Student: The target is a LysR family transcriptional regulator from Enterobacterales, possibly just one domain: MLTLRQIRHFIAVAETGSISAAAQTAFVSQSSLTLAIQQLETETGVRLFERHAKGMTLTHQGHQFLRQSYLILATVENATRSLRTGTESITGSLTVGVTSLVAGYFLVDLLKHFKDAYPNVM

The starting nanobody, numbered sequentially, is: EVQLVESGGGLVQAGGSLRLSCAASGSISDSDIMRWYRQAPGKQRELVASISFVGRTNYVDSVKGRFTISRDNAENTLYLQMNSLKPEDTAVYYCWDNRADEYGTTYWGQGTQVTVSS

Structure prediction before any mutation:
Amino acid sequence: MLTLRQIRHFIAVAETGSISAAAQTAFVSQSSLTLAIQQLETETGVRLFERHAKGMTLTHQGHQFLRQSYLILATVENATRSLRTGTESITGSLTVGVTSLVAGYFLVDLLKHFKDAYPNVM
Amino acid sequence: EVQLVESGGGLVQAGGSLRLSCAASGSISDSDIMRWYRQAPGKQRELVASISFVGRTNYVDSVKGRFTISRDNAENTLYLQMNSLKPEDTAVYYCWDNRADEYGTTYWGQGTQVTVSS
Repeated sequence: MLTLRQIRHFIAVAETGSISAAAQTAFVSQSSLTLAIQQLETETGVRLFERHAKGMTLTHQGHQFLRQSYLILATVENATRSLRTGTESITGSLTVGVTSLVAGYFLVDLLKHFKDAYPNVM
Repeated sequence: EVQLVESGGGLVQAGGSLRLSCAASGSISDSDIMRWYRQAPGKQRELVASISFVGRTNYVDSVKGRFTISRDNAENTLYLQMNSLKPEDTAVYYCWDNRADEYGTTYWGQGTQVTVSS
């Protein structure tokens, strides 16, 4: 089963391009990062990274998983924010929250649909 | 195919500022991750900063608080604002782009020289 810890580790490696850089920025061991990536690739059945002499790059499936990973974390943040909120309406959250969980989810999903529908438009 | 062209490098005194630009030949809206790397003479190329399409940023410790990475999707440009420059920041700076295409293609710029005099 996928865990939020594994997802955070995956994001750290994706963003920095190496196990060593991710370890520094995320304050976790290189072995934890390596294990998390191995477990994710085993669980999903796909390769998320290509390894090179100087680091790691996302595969096509790695890019797809990165987008889903951001959505997962945004949803977790929104869930906790919703429990604490007594002062923001759903309407206000949609307007101001375009930069938060709901907007992040919507924008990422919208951008994905745009890219899928119009692959030749850059 | 995307081409990346860095500009804004040059010679600057310690404590000074420079703003690097990386112009892409195509839309950077398809770029999930963009980064700046640098390579000092005789050293390995190292990460400086990264930015994702959702705006998450990472910085190596040596530049935190001094450098700011940003991207402008309307101008198809990645930026690196470098403040409080030190002689240790002297390097060739490279723009890097990883596209969400069928192959996960990566692109490098040709680099721009930054030289910080004491």

Tutor: However plausible they seem, all the structures and binding effects here are computed, not measured.

Student: The first round is R35M. The binder's R35, in CDR1, hydrogen-bonds to the backbone of target A14 and E15 and rests against T16. What happens?

Tutor: Predicted affinity decreases. Methionine still meets T16, but the backbone bonds go, the pose shifts, and CDR3 loses hydrogen bonds to target H60 and H63. The site probably needs arginine's hydrogen-bond donors. The starting design remains the incumbent, our best so far.

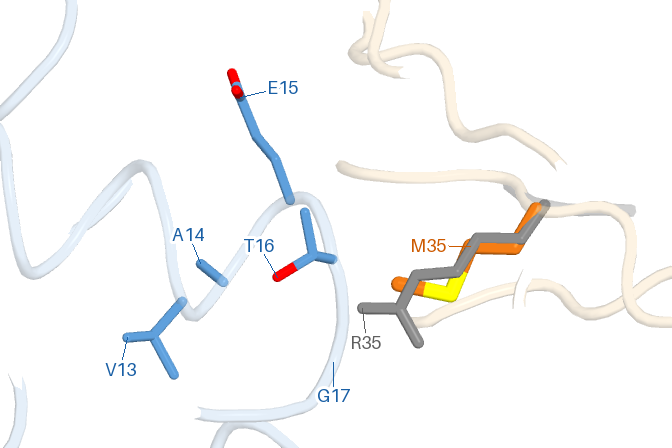
R35M near target A14, E15 and T16, with the old side chain gray, the new one orange and target residues blue. In every panel, a dashed line is a polar contact in that particular model; the text goes by what most predictions agree on, which may be fewer bonds.

Student: What about N98Q in CDR3? The asparagine lies against target H63 and hydrogen-bonds to it.

Tutor: It scores above the start and becomes the incumbent. Q98 still touches H63, but also meets target T57 and bonds to the backbone of target L58. The extra methylene probably lets the amide reach that strand.

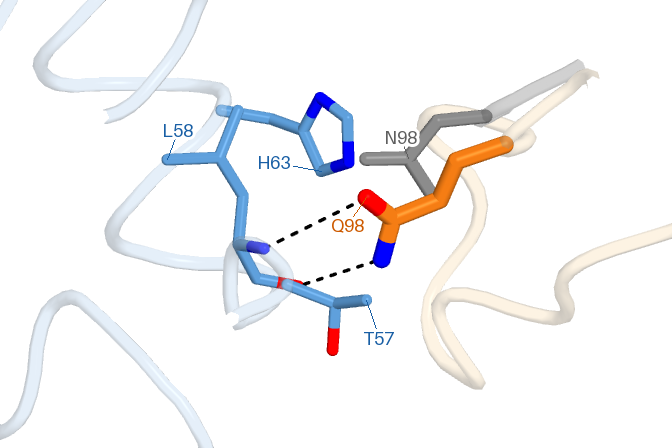
N98Q beside target T57, L58 and H63.

Student: Next come D32A, R35K, N58S and E102K together. D32 bonds to target H63 and forms a salt bridge with R67, R35 holds the target backbone, N58 bonds to target E15, and E102 grazes target H60.

Tutor: The variant comes out far behind in the prediction, with no reliable placement on the target. Several polar contacts are disturbed at once, so no single substitution can be blamed.

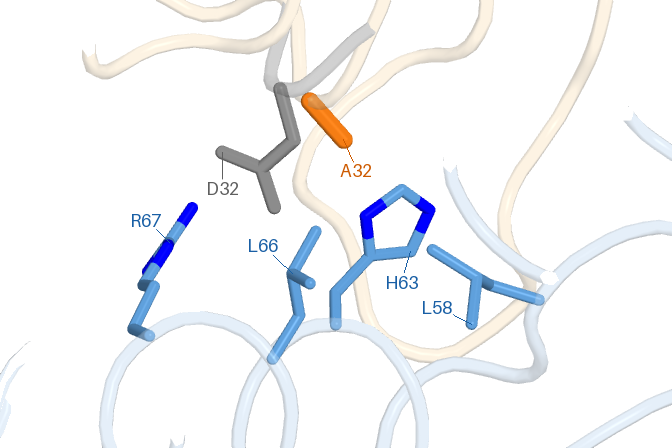
D32A near target H63 and R67, with the variant overlaid on the earlier pose.

Student: And T106I? This CDR3 threonine only brushes target T57.

Tutor: That is inferior by the score. Isoleucine sits more fully against T57, while binder A100 loses contact with target H63. The local gain may cost the loop its fit elsewhere.

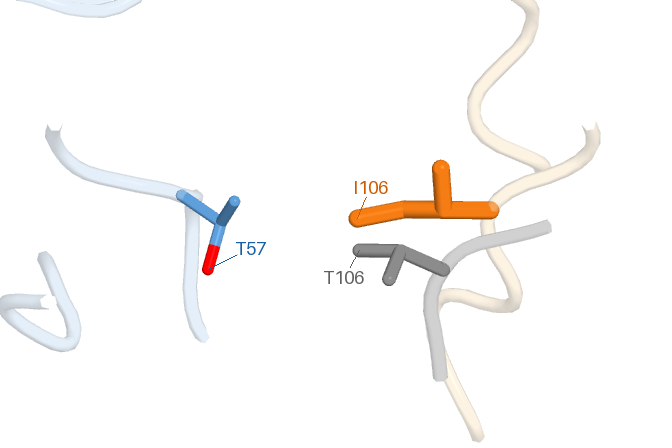
T106I next to target T57.

Student: How does D32S fare alone? Besides engaging target H63 and R67, the aspartate lies near the like charge of target D109.

Tutor: Predicted affinity decreases sharply, and no dependable pose emerges. Serine removes the possible repulsion but also the salt bridge. As alanine appears in a similar failure, I infer that this incumbent relies on the carboxylate.

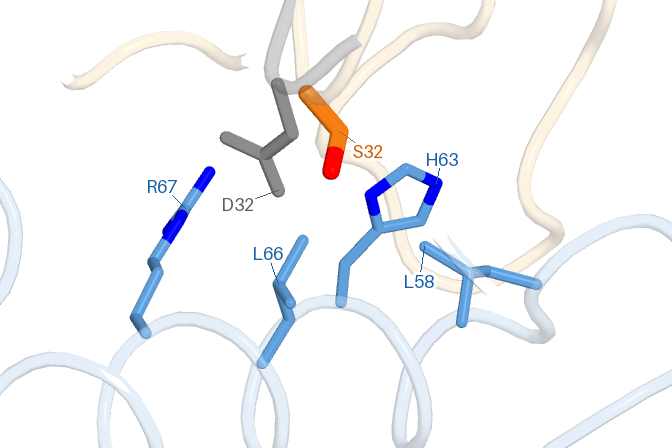
D32S near target H63 and R67, with the variant overlaid on the earlier pose.

Student: Now S31G, I33L and R56H. S31 has no steady partner, and I33 touches target E15 and L66. R56, in CDR2, lies against target Y70 and forms a salt bridge with E15.

Tutor: The combination scores far below the incumbent. G31 finds no partner, L33 adds contacts with target A14 and L58, and H56 hydrogen-bonds to E15 but leaves Y70. Losing the salt bridge might matter, though these contacts don't settle the cause.

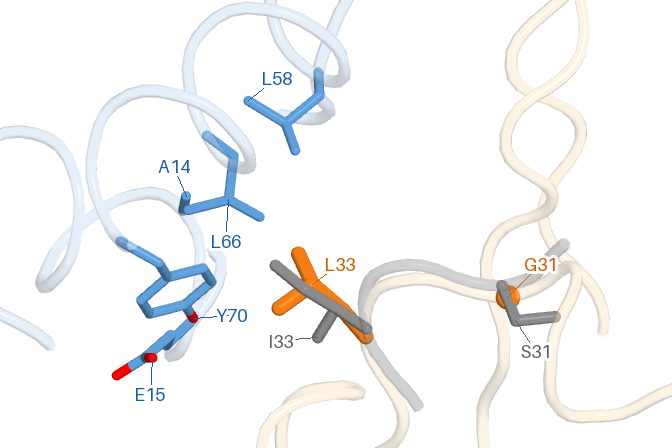
I33L and S31G near target A14, E15, L58 and L66.

Student: What does S52K do? The CDR2 serine sits against target Y70 and hydrogen-bonds to it.

Tutor: It is greatly inferior by the score, and the complex cannot be modelled with confidence. A long, charged lysine probably doesn't fit where a small hydroxyl meets the ring.

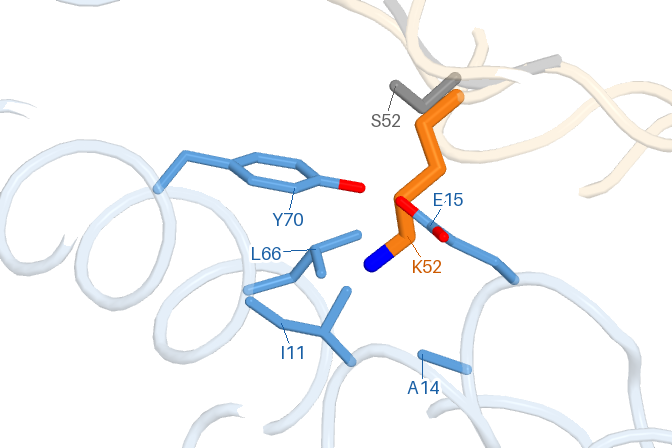
S52K near target E15, L66 and Y70, with the variant overlaid on the earlier pose.

Student: Suppose we combine I33F, S52Y, F53L and V54P. I33 touches target E15 and L66, and the other three all contact target Y70. F53 also reaches target R67 and D109, and V54 reaches target Y105.

Tutor: Predicted affinity decreases greatly, again without a trustworthy pose. The new aromatic rings may crowd the interface and proline may distort CDR2, but the effects can't be separated.

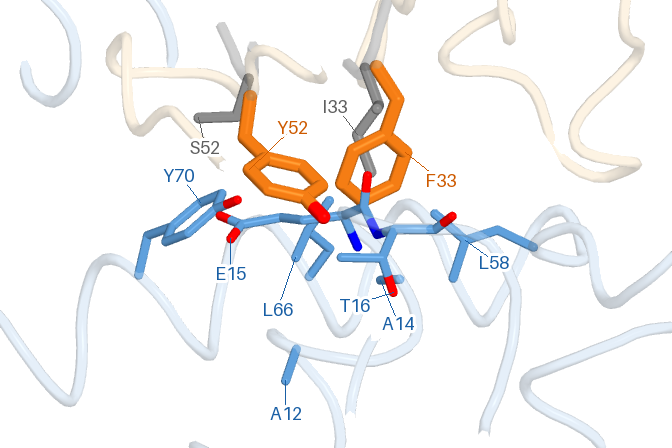
I33F and S52Y near target E15, L66 and Y70, with the variant overlaid on the earlier pose.

Student: And Y103D, at a CDR3 position with no lasting target contact?

Tutor: It scores about level with the incumbent, which stays. The aspartate skims target H60, and the backbone of binder R99 loses its bond to target H63. The tyrosine seems to contribute little.

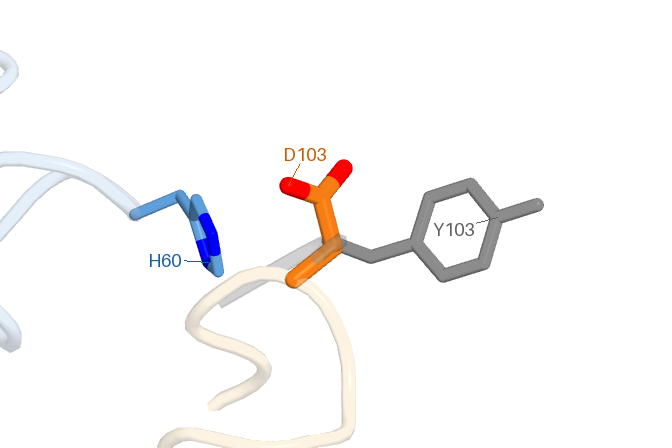
Y103D beside target H60.

Student: The next round has D30L, F53W, Y59G and A100S. D30 forms a salt bridge with target K112, and F53 contacts target R67, Y70 and D109. Y59 grazes target T25, while A100 rests on target H63.

Tutor: This set comes out behind in the prediction. S100 keeps H63 and adds a bond to R67, and G59 still grazes T25. But L30 gives up the salt bridge and only skims target D116, W53 retains just R67, and binder S52 loses its bond to Y70. Those losses plausibly outweigh the gain.

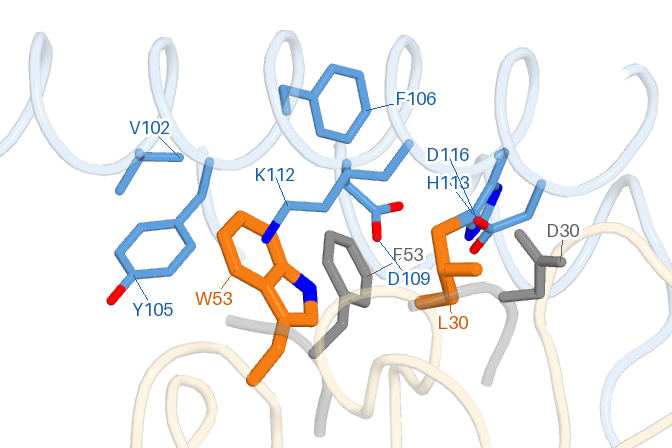
F53W and D30L near target D109, K112 and D116.

Student: What about R56Y, replacing the arginine that pairs with target E15 and leans on Y70?

Tutor: It scores far below the incumbent and has no convincing pose. Tyrosine cannot form the salt bridge, and its bulky ring may fit poorly between those residues.

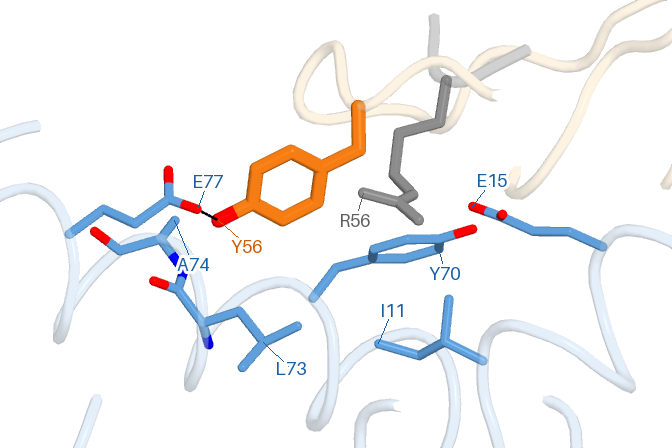
R56Y near target E15, Y70 and L73.

Student: And N58S by itself? This CDR2 asparagine bonds to target E15 and touches T16.

Tutor: Predicted affinity decreases steeply. Serine makes only glancing contact with either, and the hydrogen bond is gone. It is probably too short to stand in for the amide.

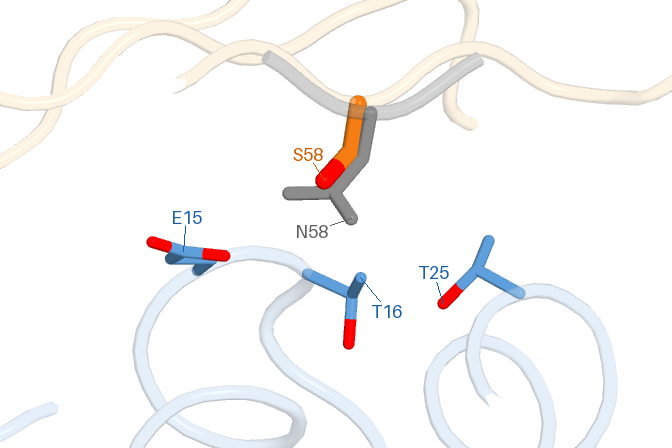
N58S beside target E15 and T16.

Student: How about W96S? The tryptophan, at the base of CDR3, has only a light contact with target T57.

Tutor: The prediction is essentially unchanged, so the incumbent stays. Serine has no steady target contact, and binder Q98 loses its bond to target L58. Apparently neither the ring nor that bond is indispensable here.

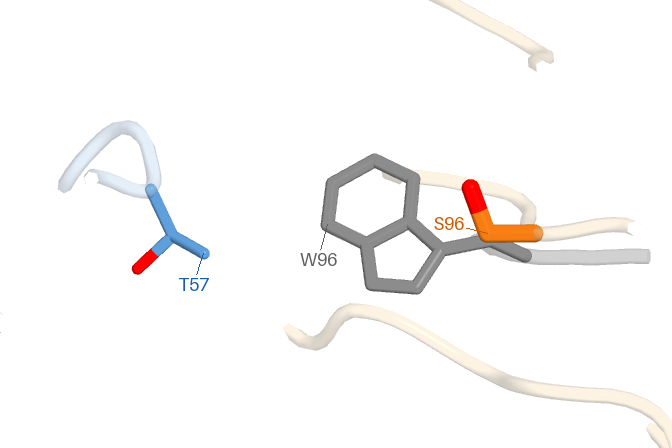
W96S near target T57.

Student: Now take R56H, Y103S and G104S. R56 engages target E15 and Y70, while the two CDR3 residues have no consistent partners.

Tutor: This variant is superior by the score and becomes the incumbent. H56 hydrogen-bonds to E15, S103 stays free, and S104 gains a bond to the backbone of target H60. That extra hold may help, though no substitution is isolated. Evidently the salt bridge at 56 can go in this setting, with histidine keeping a polar link to E15.

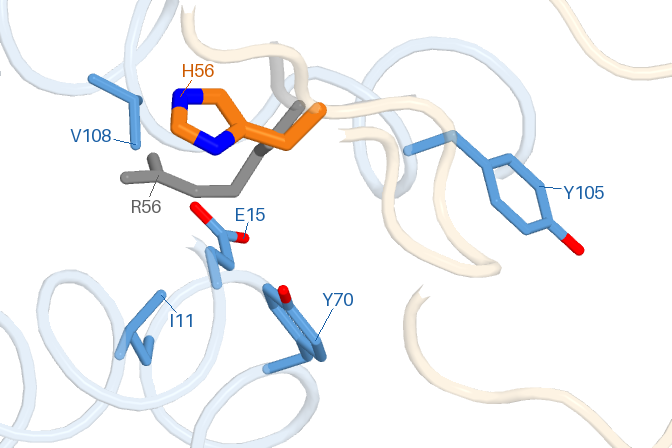
R56H near target E15 and Y70.

Student: What follows from Q98H? The glutamine bonds to the backbone of target L58 and touches H63.

Tutor: It comes out far behind in the prediction. Histidine keeps H63 but misses L58; meanwhile binder R35 loses target T16 and I33 gains target A14. Since W96S sheds the same L58 bond harmlessly, I suspect the rigid ring also fits worse than a flexible amide.

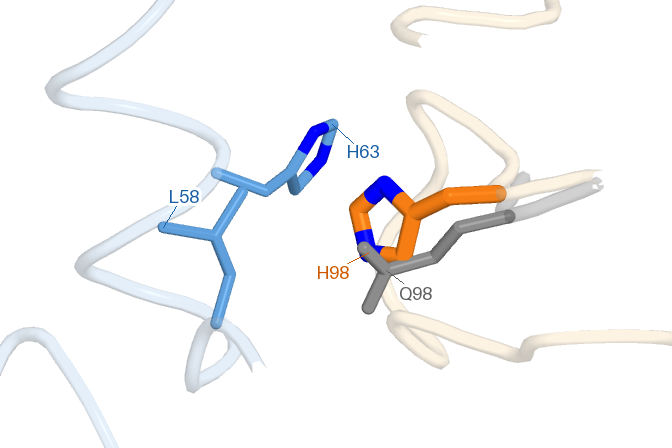
Q98H near target L58 and H63, with the old binder overlaid on the new pose.

Student: Next are S31G, I33L, G55S and T105D. I33 contacts target E15 and L66, G55 brushes target F106, and S31 and T105 have no stable partners.

Tutor: Predicted affinity increases, and this becomes the incumbent. The pose shifts: the G31 backbone bonds to target H63, L33 keeps only L66, and S55 and D105 make no steady contact. Binder F53 gains H63 and L66, S52 gains E15, and D32 lets go of H63 and R67. Fuller burial of F53 may compensate.

S31G, I33L and R56H, which together score far below an earlier incumbent, are now all carried forward, so their effect seems to depend on the surrounding sequence.

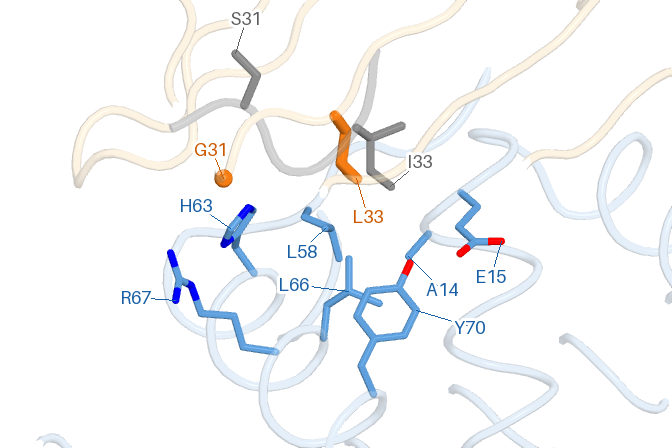
I33L and S31G near target H63, L66 and R67.

Student: What of L33G, F53H, D101S and S104G? L33 touches target L66, and F53 spans target H63, L66, R67 and Y70. S104 and the backbone of D101 both bond to target H60.

Tutor: The result is far inferior by the score, with no credible placement. Stripping hydrophobic surface while removing the hydroxyl at 104 probably weakens both sides of the interface, though individual shares are unknown.

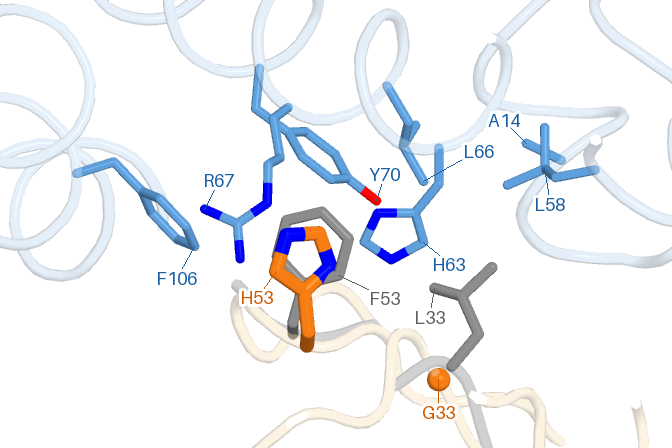
F53H and L33G near target H63, L66, R67 and Y70, with the variant overlaid on the earlier pose.

Student: And A100L, where the CDR3 alanine sits against target H63?

Tutor: It scores far below the incumbent, and its pose is uncertain. Serine keeps that contact in an earlier variant, so leucine is probably too large for the space.

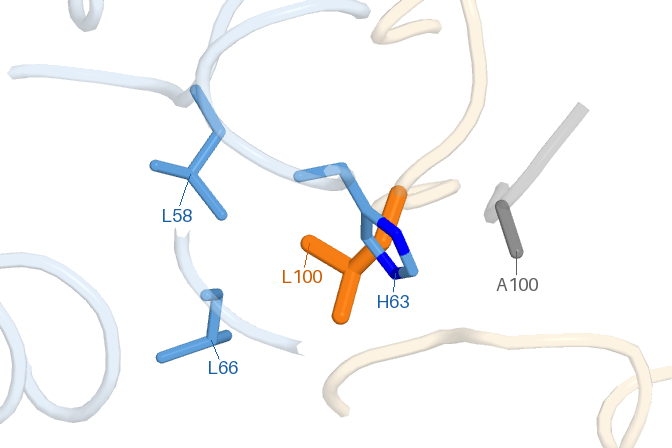
A100L near target L58, H63 and L66, with the variant overlaid on the earlier pose.

Student: What about F53L alone, given that the ring lies across target H63, L66, R67 and Y70?

Tutor: Predicted affinity decreases greatly. Leucine merely grazes R67, and the pose shifts: binder D32 regains H63 and R67, while G31 loses its bond to H63. Hydrophobicity alone seems insufficient. With tryptophan and histidine also appearing only in losing variants, phenylalanine's particular shape probably matters.

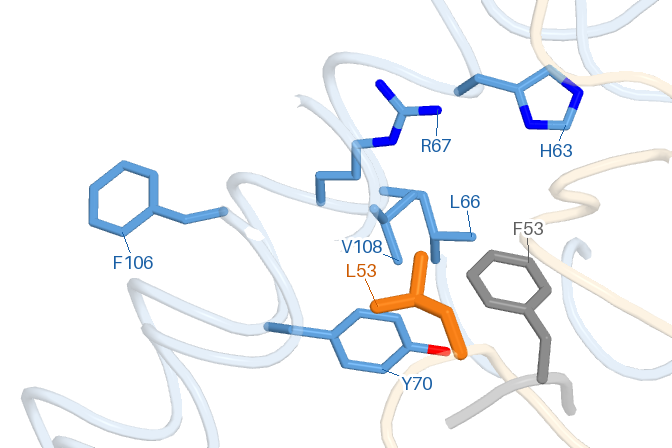
F53L near target H63, L66, R67 and Y70.

Student: Which design is best overall, then?

Tutor: The incumbent carrying S31G, I33L, G55S, R56H, N98Q, Y103S, G104S and T105D. It scores far above the start, and its interface is predicted with confidence: EVQLVESGGGLVQAGGSLRLSCAASGSISDGDLMRWYRQAPGKQRELVASISFVSHTNYVDSVKGRFTISRDNAENTLYLQMNSLKPEDTAVYYCWDQRADESSDTYWGQGTQVTVSS

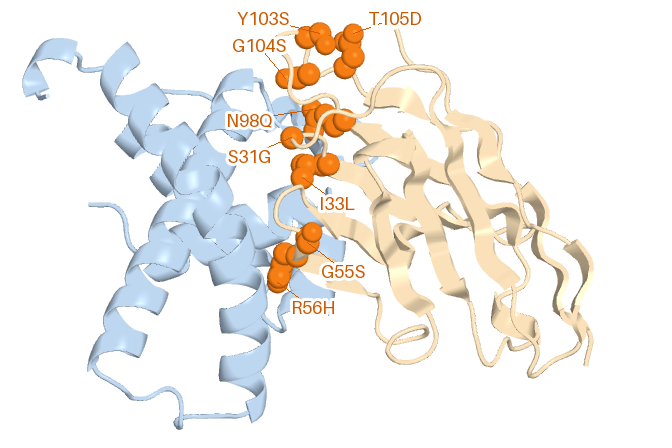
The whole final complex, with the target pale blue, the binder pale orange and side chains that differ from the start as orange spheres.

Student: So what does this target want from a binder?

Tutor: Around target A14, E15 and T16, the predictions favor hydrogen-bond donors with enough reach: binder R35 for the backbone and N58 for E15, supported by S50 and H56. Framework L47 covers T16.

Along the target helix bearing H63, L66, R67 and Y70, they favor phenylalanine at binder position 53, flanked by aliphatic L33 and V54, the latter also reaching target V102 and F106. Small residues suit the close approaches, with S52 at Y70 and G31 and A100 at H63. In CDR3, they favor a flexible glutamine at 98 reaching the backbone of target L58, with D101 and S104 bonding to target H60.

The predictions argue against bulk at binder positions 52 and 100, tyrosine at 56, histidine at 98, leucine at 53, and removing the donor at 35 or shortening the one at 58. D32 seems necessary in the earlier pose, although its contacts lapse in the final one. Positions 96 and 103 look tolerant, and substitutions that arrive in groups are supported only in those combinations.